Engineer: The target is an arthropod CYTH domain-containing protein: MRNIEIKAKVRQLAKLIERAKALSETTGEVIKQHDTFYSVAKGRLKLRKFESGDAELIYYERPDVEGPKLSSYEKAIIKSEGVQDLHKVLDRALGSTGIVKKVRYLFMVGQTRVHIDSVENLGDFMELEVVLKPEQTPEDGEKIALELMEDLGVEKEDLMSGAYTDLLRQKEIH

The starting nanobody, numbered sequentially along its chain, is: DVQLQASGGGSVQAGGSLRLSCVASQNISGLVFMGWYRQVPGSQRERVALISRRYSEIAGSVEGRFTISRDNAKNSIYLQMNNLKPEDSAVYYCRARYYEVYWGQGTQVTVSS

Structure prediction before any mutation:
């Protein structure tokens, strides 16, 4: 699965949500996410628990650059019955390095997922995930992402590259 | 293909008013966003106003002076500019998003003190 992604700080959460509602012509989906991160030698590994109790185990690699970027990930769906045991196994085997709790507003605009995140103890952020079709180049996806940034009013000055868990750690040090 | 025709620019003294029009070659009821942008030579293009089917937004720099509206029957959007100031002088462009993004040609607005 190939995505072009951007991530940005959000200065005016309510305005961004209204633009996303208008752009998608939906009220959006509200998703509470509880992400636990584990120590791994390569990439990032997280267990994303949802309000239903179901979870996703996600491995991903993402270039540490600002602006539209290609990312890759692998994902396993975990039914609620097995989530606590899986966490215990991973925590004992690898160690937990952090937790990110957020409320995500999700909107679909064509082939793009628009995420607007209110992250506990960190602030408000947004992500675009352009899901590339097999025939599309990364440049095609970058154009789609940049045009949606304009529609949503996302400024280049607000673009960021860091993961939320890294930003939370930086905030605690200072 | 969508073509956008912007008009209504001109010269006006400070404190005056102008109304810009942008006419689309296709039915604008299918447009997701339309908007107005302005650019002074040598500067970045800045967004002034946006309008969709269900809401509109005016940039803070011109809030209270500019109003955006649409007329689906005429396939048009309008920018009403009141109490114009010299710093509003620019080339004004309209932009529309269907699936793809389209730009109109600019219309010059010149405000003299």
């Amino acid at each position: 699965m190939r995505n072009i992604e951007i991530k940005a700080k959000v200065r005016q959460l309510a305005k961004l949500i209204e633009r996303a509602k208008a752009l998608s012509e939906t009220t959006g989906e509200v998703i509470k996410q509880h992400d636990t991160f584990y120590s791994v030698a390569k990439g990032r590994l997280k267990l994303r628990k949802f309000e239903s109790g179901d979870a996703e185990l996600i491995y991903y690699e993402r270039p540490d650059v600002e602006g539209p970027k290609l990312s890759s990930y692998e994902k396993a769906i975990i039914k609620s019955e097995g989530v606590q045991d899986l966490h215990k196994v991973l925590d004992r085997a690898l160690g937990s390095t952090g937790i990110v709790k957020k409320v995500r507003y999700l909107f679909m605009v064509g082939q793009t997922r628009v995420h607007i995140d209110s992250v506990e103890n960190l602030g408000d952020f947004m992500e675009l995930e352009v899901v590339l079709k097999p025939e599309q180049t990364p440049e095609d996806g970058e154009k789609i992402a940049l045009e949606l940034m304009e529609d949503l009013g996302v400024e280049k000055e607000d673009l960021m590259s860091g993961a939320y868990t890294d930003l939370l750690r930086q905030k605690e040090i200072h | 293909d969508v073509q956008l025709q912007a008009s209504g620019g001109g010269s006006v003294q400070a404190g005056g008013s102008l109304r810009l029009s942008c006419v689309a070659s296709q039915n604008i009821s299918g447009l997701v966003f339309m908007g107005w942008y302005r650019q002074v030579p040598g500067s970045q293009r800045e967004r002034v106003a946006l309008i969709s089917r269900r809401y509109s937004e005016i940039a803070g720099s011109v809030e209270g002076r500019f109003t955006i509206s649409r007329d689906n029957a005429k396939n048009s959007i309008y920018l009403q500019m009141n109490n114009l100031k010299p710093e509003d002088s620019a080339v004004y462009y309209c932009r529309a998003r269907y699936y793809e993004v389209y730009w109109g040609q600019g219309t010059q607005v010149t405000v003299s003190s």

Analyst: All structures and outcomes here are computed, with each sequence change judged from a predicted interface and nothing measured.

Engineer: What do F33I in CDR1, E57I in CDR2 and Y99S in CDR3 do?

Analyst: This mutant ranks better and becomes the reference. In a shifted pose, the smaller I33 keeps target L23 and D151 but lets go of R19 and A22. I57 packs against target R19 where glutamate formed a salt bridge, so that charge pair seems dispensable. Position 99 has no steady contact either way, and no edit can be credited alone.

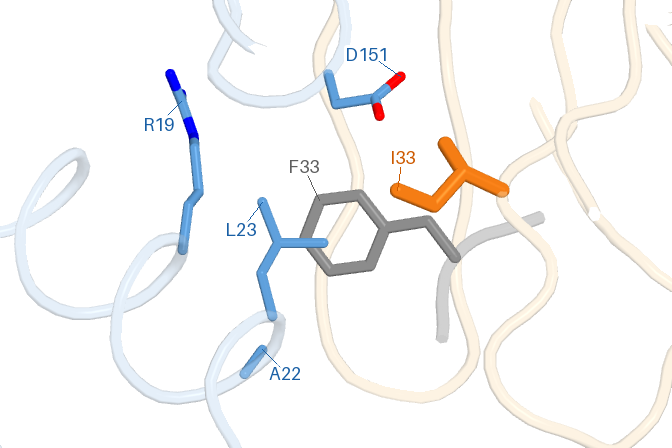
F33I near target R19, A22, L23 and D151, with the old side chain gray, the new orange and the target blue. In every panel, a dashed line is a polar contact in that particular model; the text goes by what most predictions agree on, which may be fewer bonds.

Engineer: And L50V, R53L, R54L and I57E, all in CDR2?

Analyst: They rank far worse, with no reliable pose. The edits remove R53's salt bridge to target E25 and change the side chains resting on target D151, A22 and R19. Restoring glutamate at 57 does not make up for that.

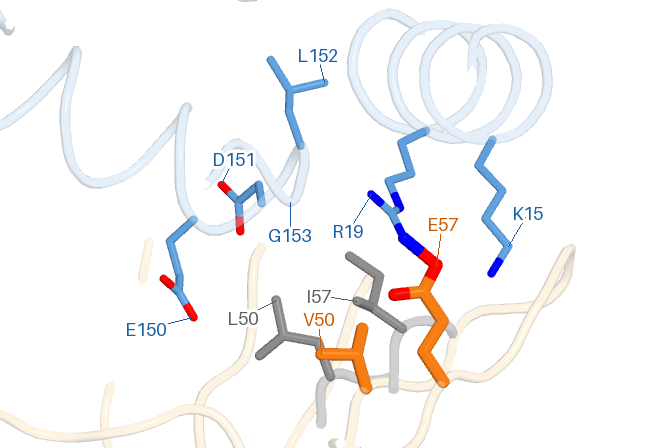
I57E and L50V near target R19, E150 and D151.

Engineer: How about R54S, Y55G and E100G?

Analyst: Far worse than the reference. The binder shifts, and S54 hydrogen-bonds to the backbone of target S24. But Y55's packing on target R19 and A22 is largely gone, as is its hydrogen bond to the D151 backbone. CDR3 also loses E100's salt bridge to target K143.

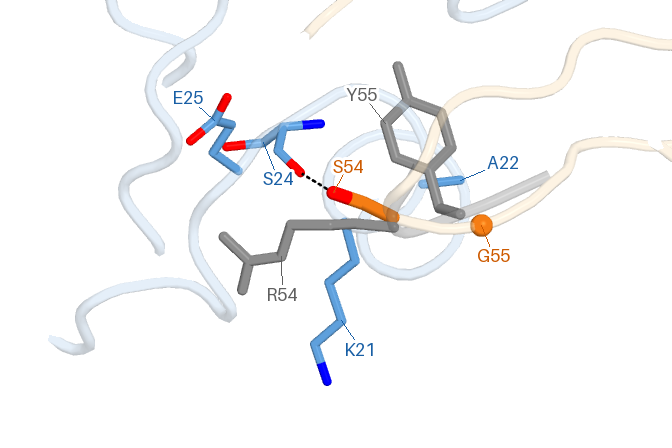
Y55G and R54S near target A22 and S24, with the old binder laid onto the new pose.

Engineer: What about L31I, Y55H, I57P and R97K?

Analyst: The mutant ranks far worse and has no dependable placement. In the reference, L31 touches target E25, Y55 and I57 lie against target R19, and R97 pairs with target D151. Lysine keeps that positive charge, but proline restricts the CDR2 backbone and may distort the loop.

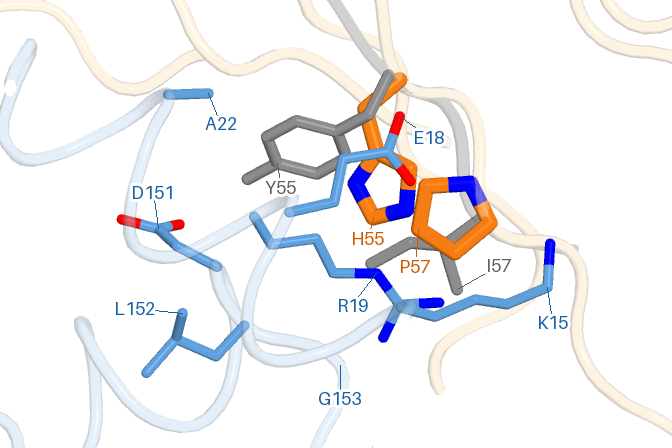
Y55H and I57P near target R19 and A22, overlaid on the earlier pose.

Engineer: Suppose we take L31I, Y55G and I57L.

Analyst: That also ranks far worse. As the pose moves, L57 spreads across target R19, A22 and L23. However, I31 leaves target E25, G55 only grazes A22, and framework Y37 and R47 lose their polar links to target E150. Those losses may outweigh the broader packing.

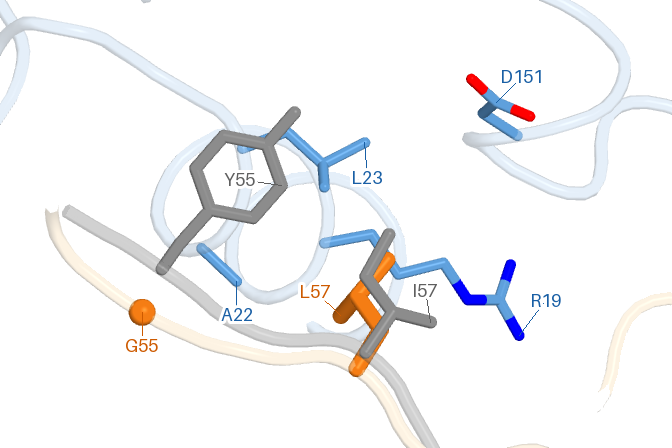
I57L and Y55G near target R19, A22 and L23, with the old binder laid onto the new pose.

Engineer: What happens with L31M, L50Y, R54S and R95S?

Analyst: The ranking is far worse, and no convincing pose emerges. Serine cannot replace CDR3 R95's salt bridge to target D151, and tyrosine may be too bulky where L50 meets that same aspartate.

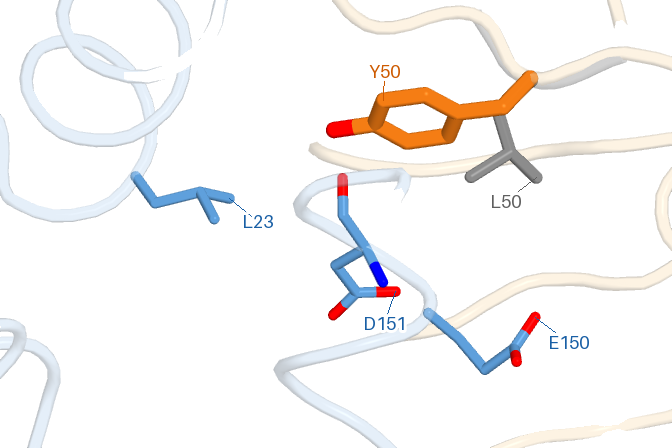
L50Y near target L23, E150 and D151, overlaid on the earlier pose.

Engineer: And I33N, Y55G, Y98D and V101I?

Analyst: Far worse, with the placement unresolved. Asparagine puts a polar group where I33 packs on target L23, plausibly a poor match. Y55's ring also goes, and the valine against target E147 grows. Y98 had no steady contact to lose.

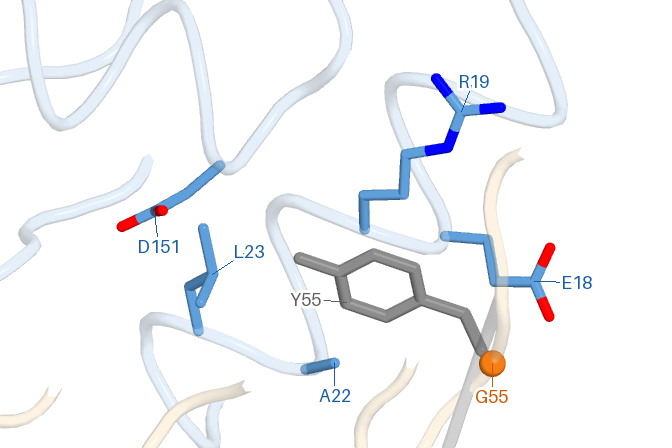
Y55G near target R19, A22 and D151, overlaid on the earlier pose.

Engineer: How do R54W, I57D, R97Y and V101R fare?

Analyst: They rank far worse and leave the pose uncertain. R97's salt bridge to target D151 is removed. Aspartate and arginine might seem to suit target R19 and E147, but they replace I57 and V101, which already pack there. Complementary charges are not enough in this combination.

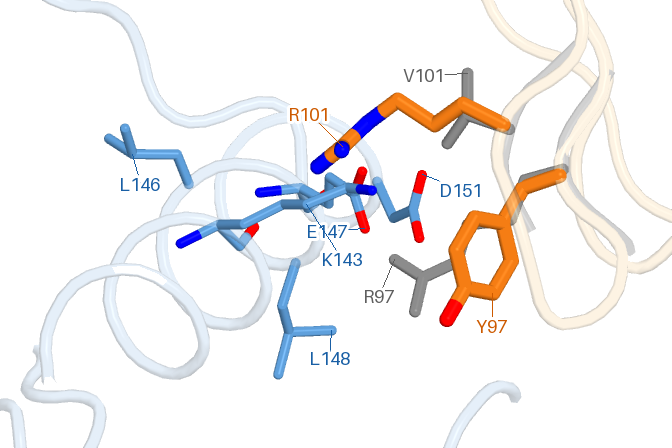
R97Y and V101R near target K143, E147 and D151, overlaid on the earlier pose.

Engineer: What of L31Q, I33T, R97L and V101T?

Analyst: This set comes out far worse, without a trustworthy pose. Hydrophobic side chains against target E25, L23 and E147 turn polar, which may weaken packing, while position 97 gives up its charge pair with target D151.

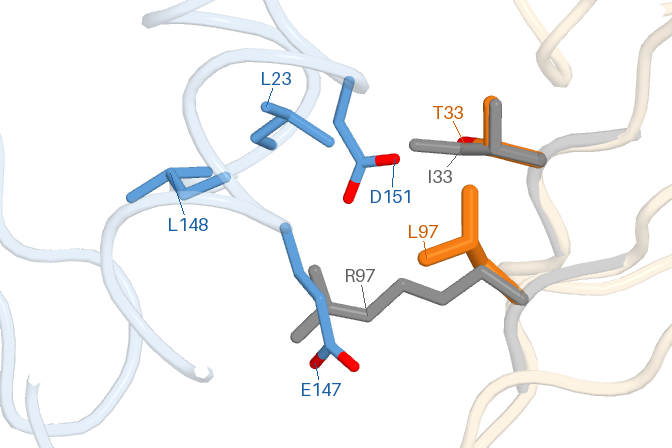
R97L and I33T near target L23, L148 and D151, overlaid on the earlier pose.

Engineer: And R53K, R54S, Y55G and Y98D?

Analyst: The mutant ranks worse. In a shifted pose, S54 hydrogen-bonds to the backbone of target S24, and G55 bonds backbone to backbone with target A22. Yet K53 fails to keep the salt bridge to target E25 despite its charge, and binder L31 loses E25 too. D98 finds no steady partner.

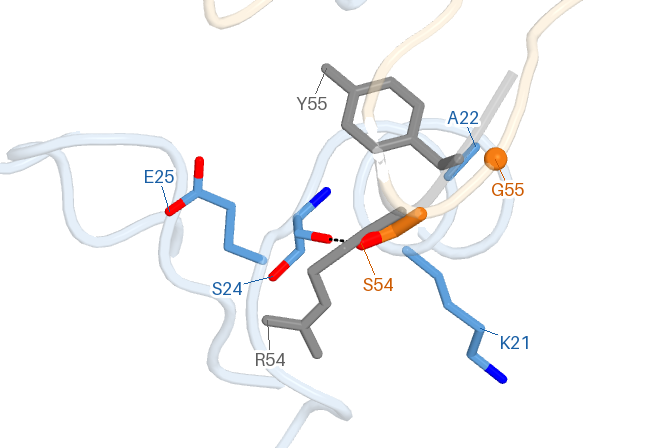
Y55G and R54S near target A22, S24 and E25, with the old binder laid onto the new pose.

Engineer: What about Y55G, R97L, Y98G and E100A?

Analyst: These rank better, and all carry forward into the new reference. The binder shifts, and L97 trades the salt bridge to target D151 for hydrophobic packing on I144 and L148. G55 makes the backbone bond to target A22, and CDR1 reaches target V109 and G110. G98 and A100 only brush the target, and the salt bridge to its K143 is lost.

Engineer: Why would Y55G and R97L work now?

Analyst: Each appeared separately in poorer mutants, so context seems to matter. Smaller side chains in both loops may let the binder settle differently, but no mutant isolates the cause.

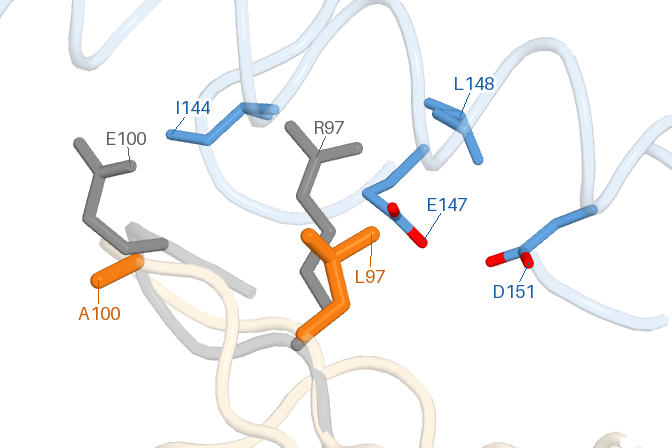
R97L and E100A near target I144, L148 and D151, with the old binder laid onto the new pose.

Engineer: From there, what do I33S, R54S, I58Y and A100L do?

Analyst: They rank worse. S33 loses most of isoleucine's packing on target L23 and V109. S54 keeps the hydrogen bond to target S24 but lacks arginine's reach along E25, T26 and T27. L100 finds target D140, apparently too little compensation, and position 58 still has no steady contact.

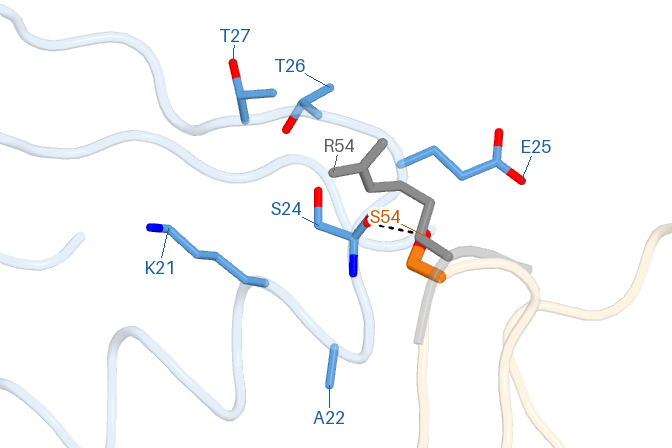
R54S near target S24, E25, T26 and T27.

Engineer: And S52G, G55A and S99R?

Analyst: The result is worse than the reference. G52 loses serine's hydrogen bond to the target A22 backbone and its packing on L23. A55 touches target A22 but drops the backbone bond. R99 retains a backbone bond to target Q136 and gains a salt bridge to E135, though nearby target K133 may repel it.

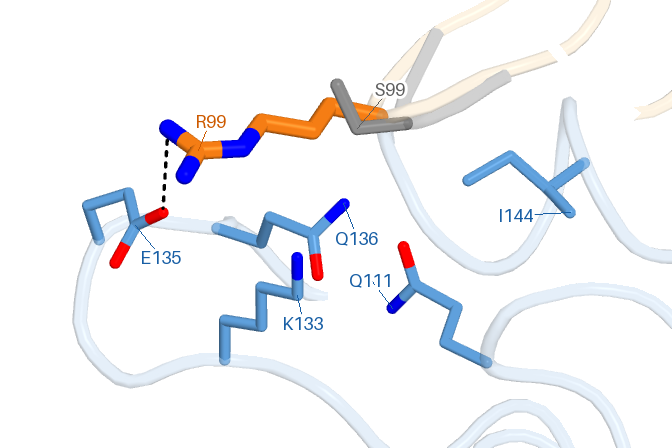
S99R near target K133, E135 and Q136.

Engineer: How about L50Y, S52G, R54Y and A100F?

Analyst: Far worse, and no pose can be trusted. The serine that bonds to target A22 goes again. Aromatic rings replace L50 against target L23, R54 along the S24 to T27 loop, and A100 beside I144, so crowding is a possible cause.

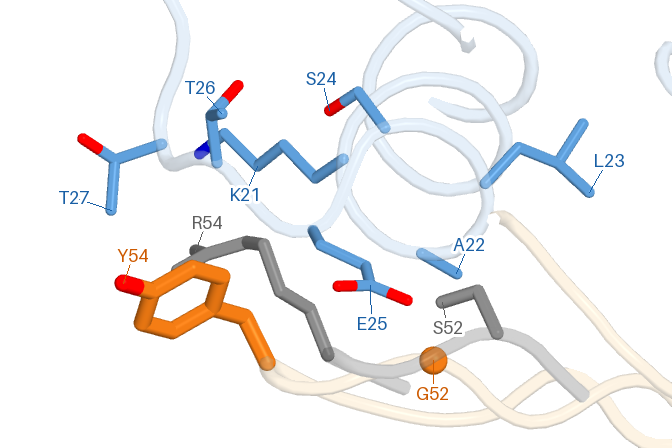
R54Y and S52G near target A22, L23 and S24 to T27.

Engineer: What do L50H, G55K and R95H give?

Analyst: A far worse ranking, with no clear placement. Histidine is shorter than arginine and mostly neutral, a poor stand-in for R95's salt bridges to target E147 and D151. H50 is more polar against target L23, and K55 may hinder the close backbone approach to A22.

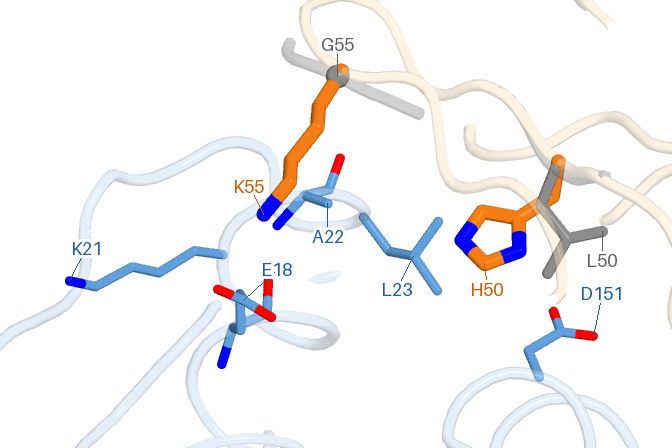
L50H and G55K near target A22, L23 and D151, overlaid on the earlier pose.

Engineer: And I33K, G55L, R95H and S99Q?

Analyst: This mutant too ranks far worse and lacks a reliable pose. Lysine brings a charge to where I33 meets hydrophobic target L23 and V109. Position 55 again gains bulk and 95 loses its arginine. S99 bonded to target Q136 through its backbone, so its contacts say little about glutamine.

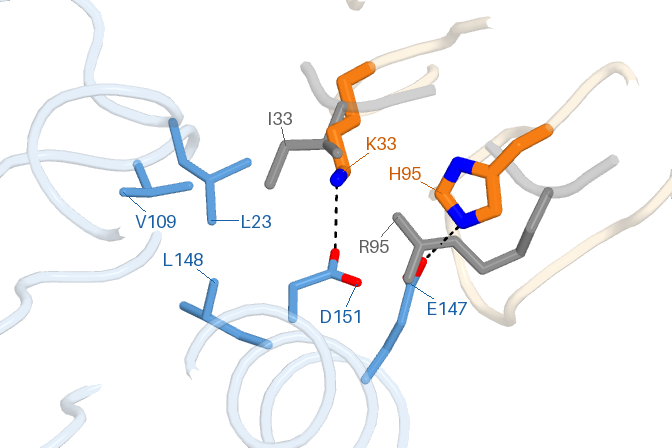
I33K and R95H near target L23, V109, E147 and D151.

Engineer: What about S52N, R54S, I57F and R95K?

Analyst: They rank far worse, with the pose unsettled. Larger side chains at 52 and 57 may crowd target L23, and S54 is too short to lie along the neighboring target loop. Lysine keeps R95's charge but not the forked tip that can span target E147 and D151.

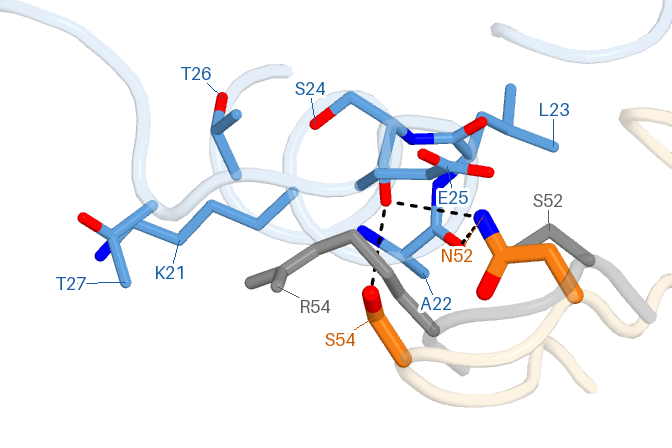
R54S and S52N near target A22, L23, S24 and E25.

Engineer: Which design is best overall?

Analyst: The one carrying F33I, Y55G, E57I, R97L, Y98G, Y99S and E100A. It ranks far better than the start, with a moderately confident predicted interface: DVQLQASGGGSVQAGGSLRLSCVASQNISGLVIMGWYRQVPGSQRERVALISRRGSIIAGSVEGRFTISRDNAKNSIYLQMNNLKPEDSAVYYCRALGSAVYWGQGTQVTVSS

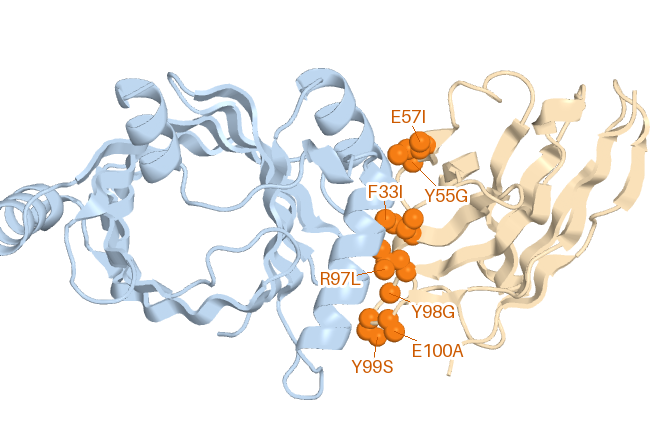
The final complex, with the target pale blue, the binder pale orange and the changed side chains as orange spheres.

Engineer: So what does this target want from a binder?

Analyst: The predictions favor aliphatic side chains across its helices: binder I33, L50 and I57 around target L23, and L97 and V101 around target I144. Target E147, E150 and D151 suit arginines, supplied by binder R95 and framework R45, with hydrogen bonds from framework Y37 and R47. In CDR2, the predictions favor small S52 and G55 at the target A22 backbone and a long R54 along the loop beyond it. They argue against polar residues at 33, rings at 50, enlarging 55 in this pose, and replacing R95. Every mutant combines edits, so these preferences remain inferences.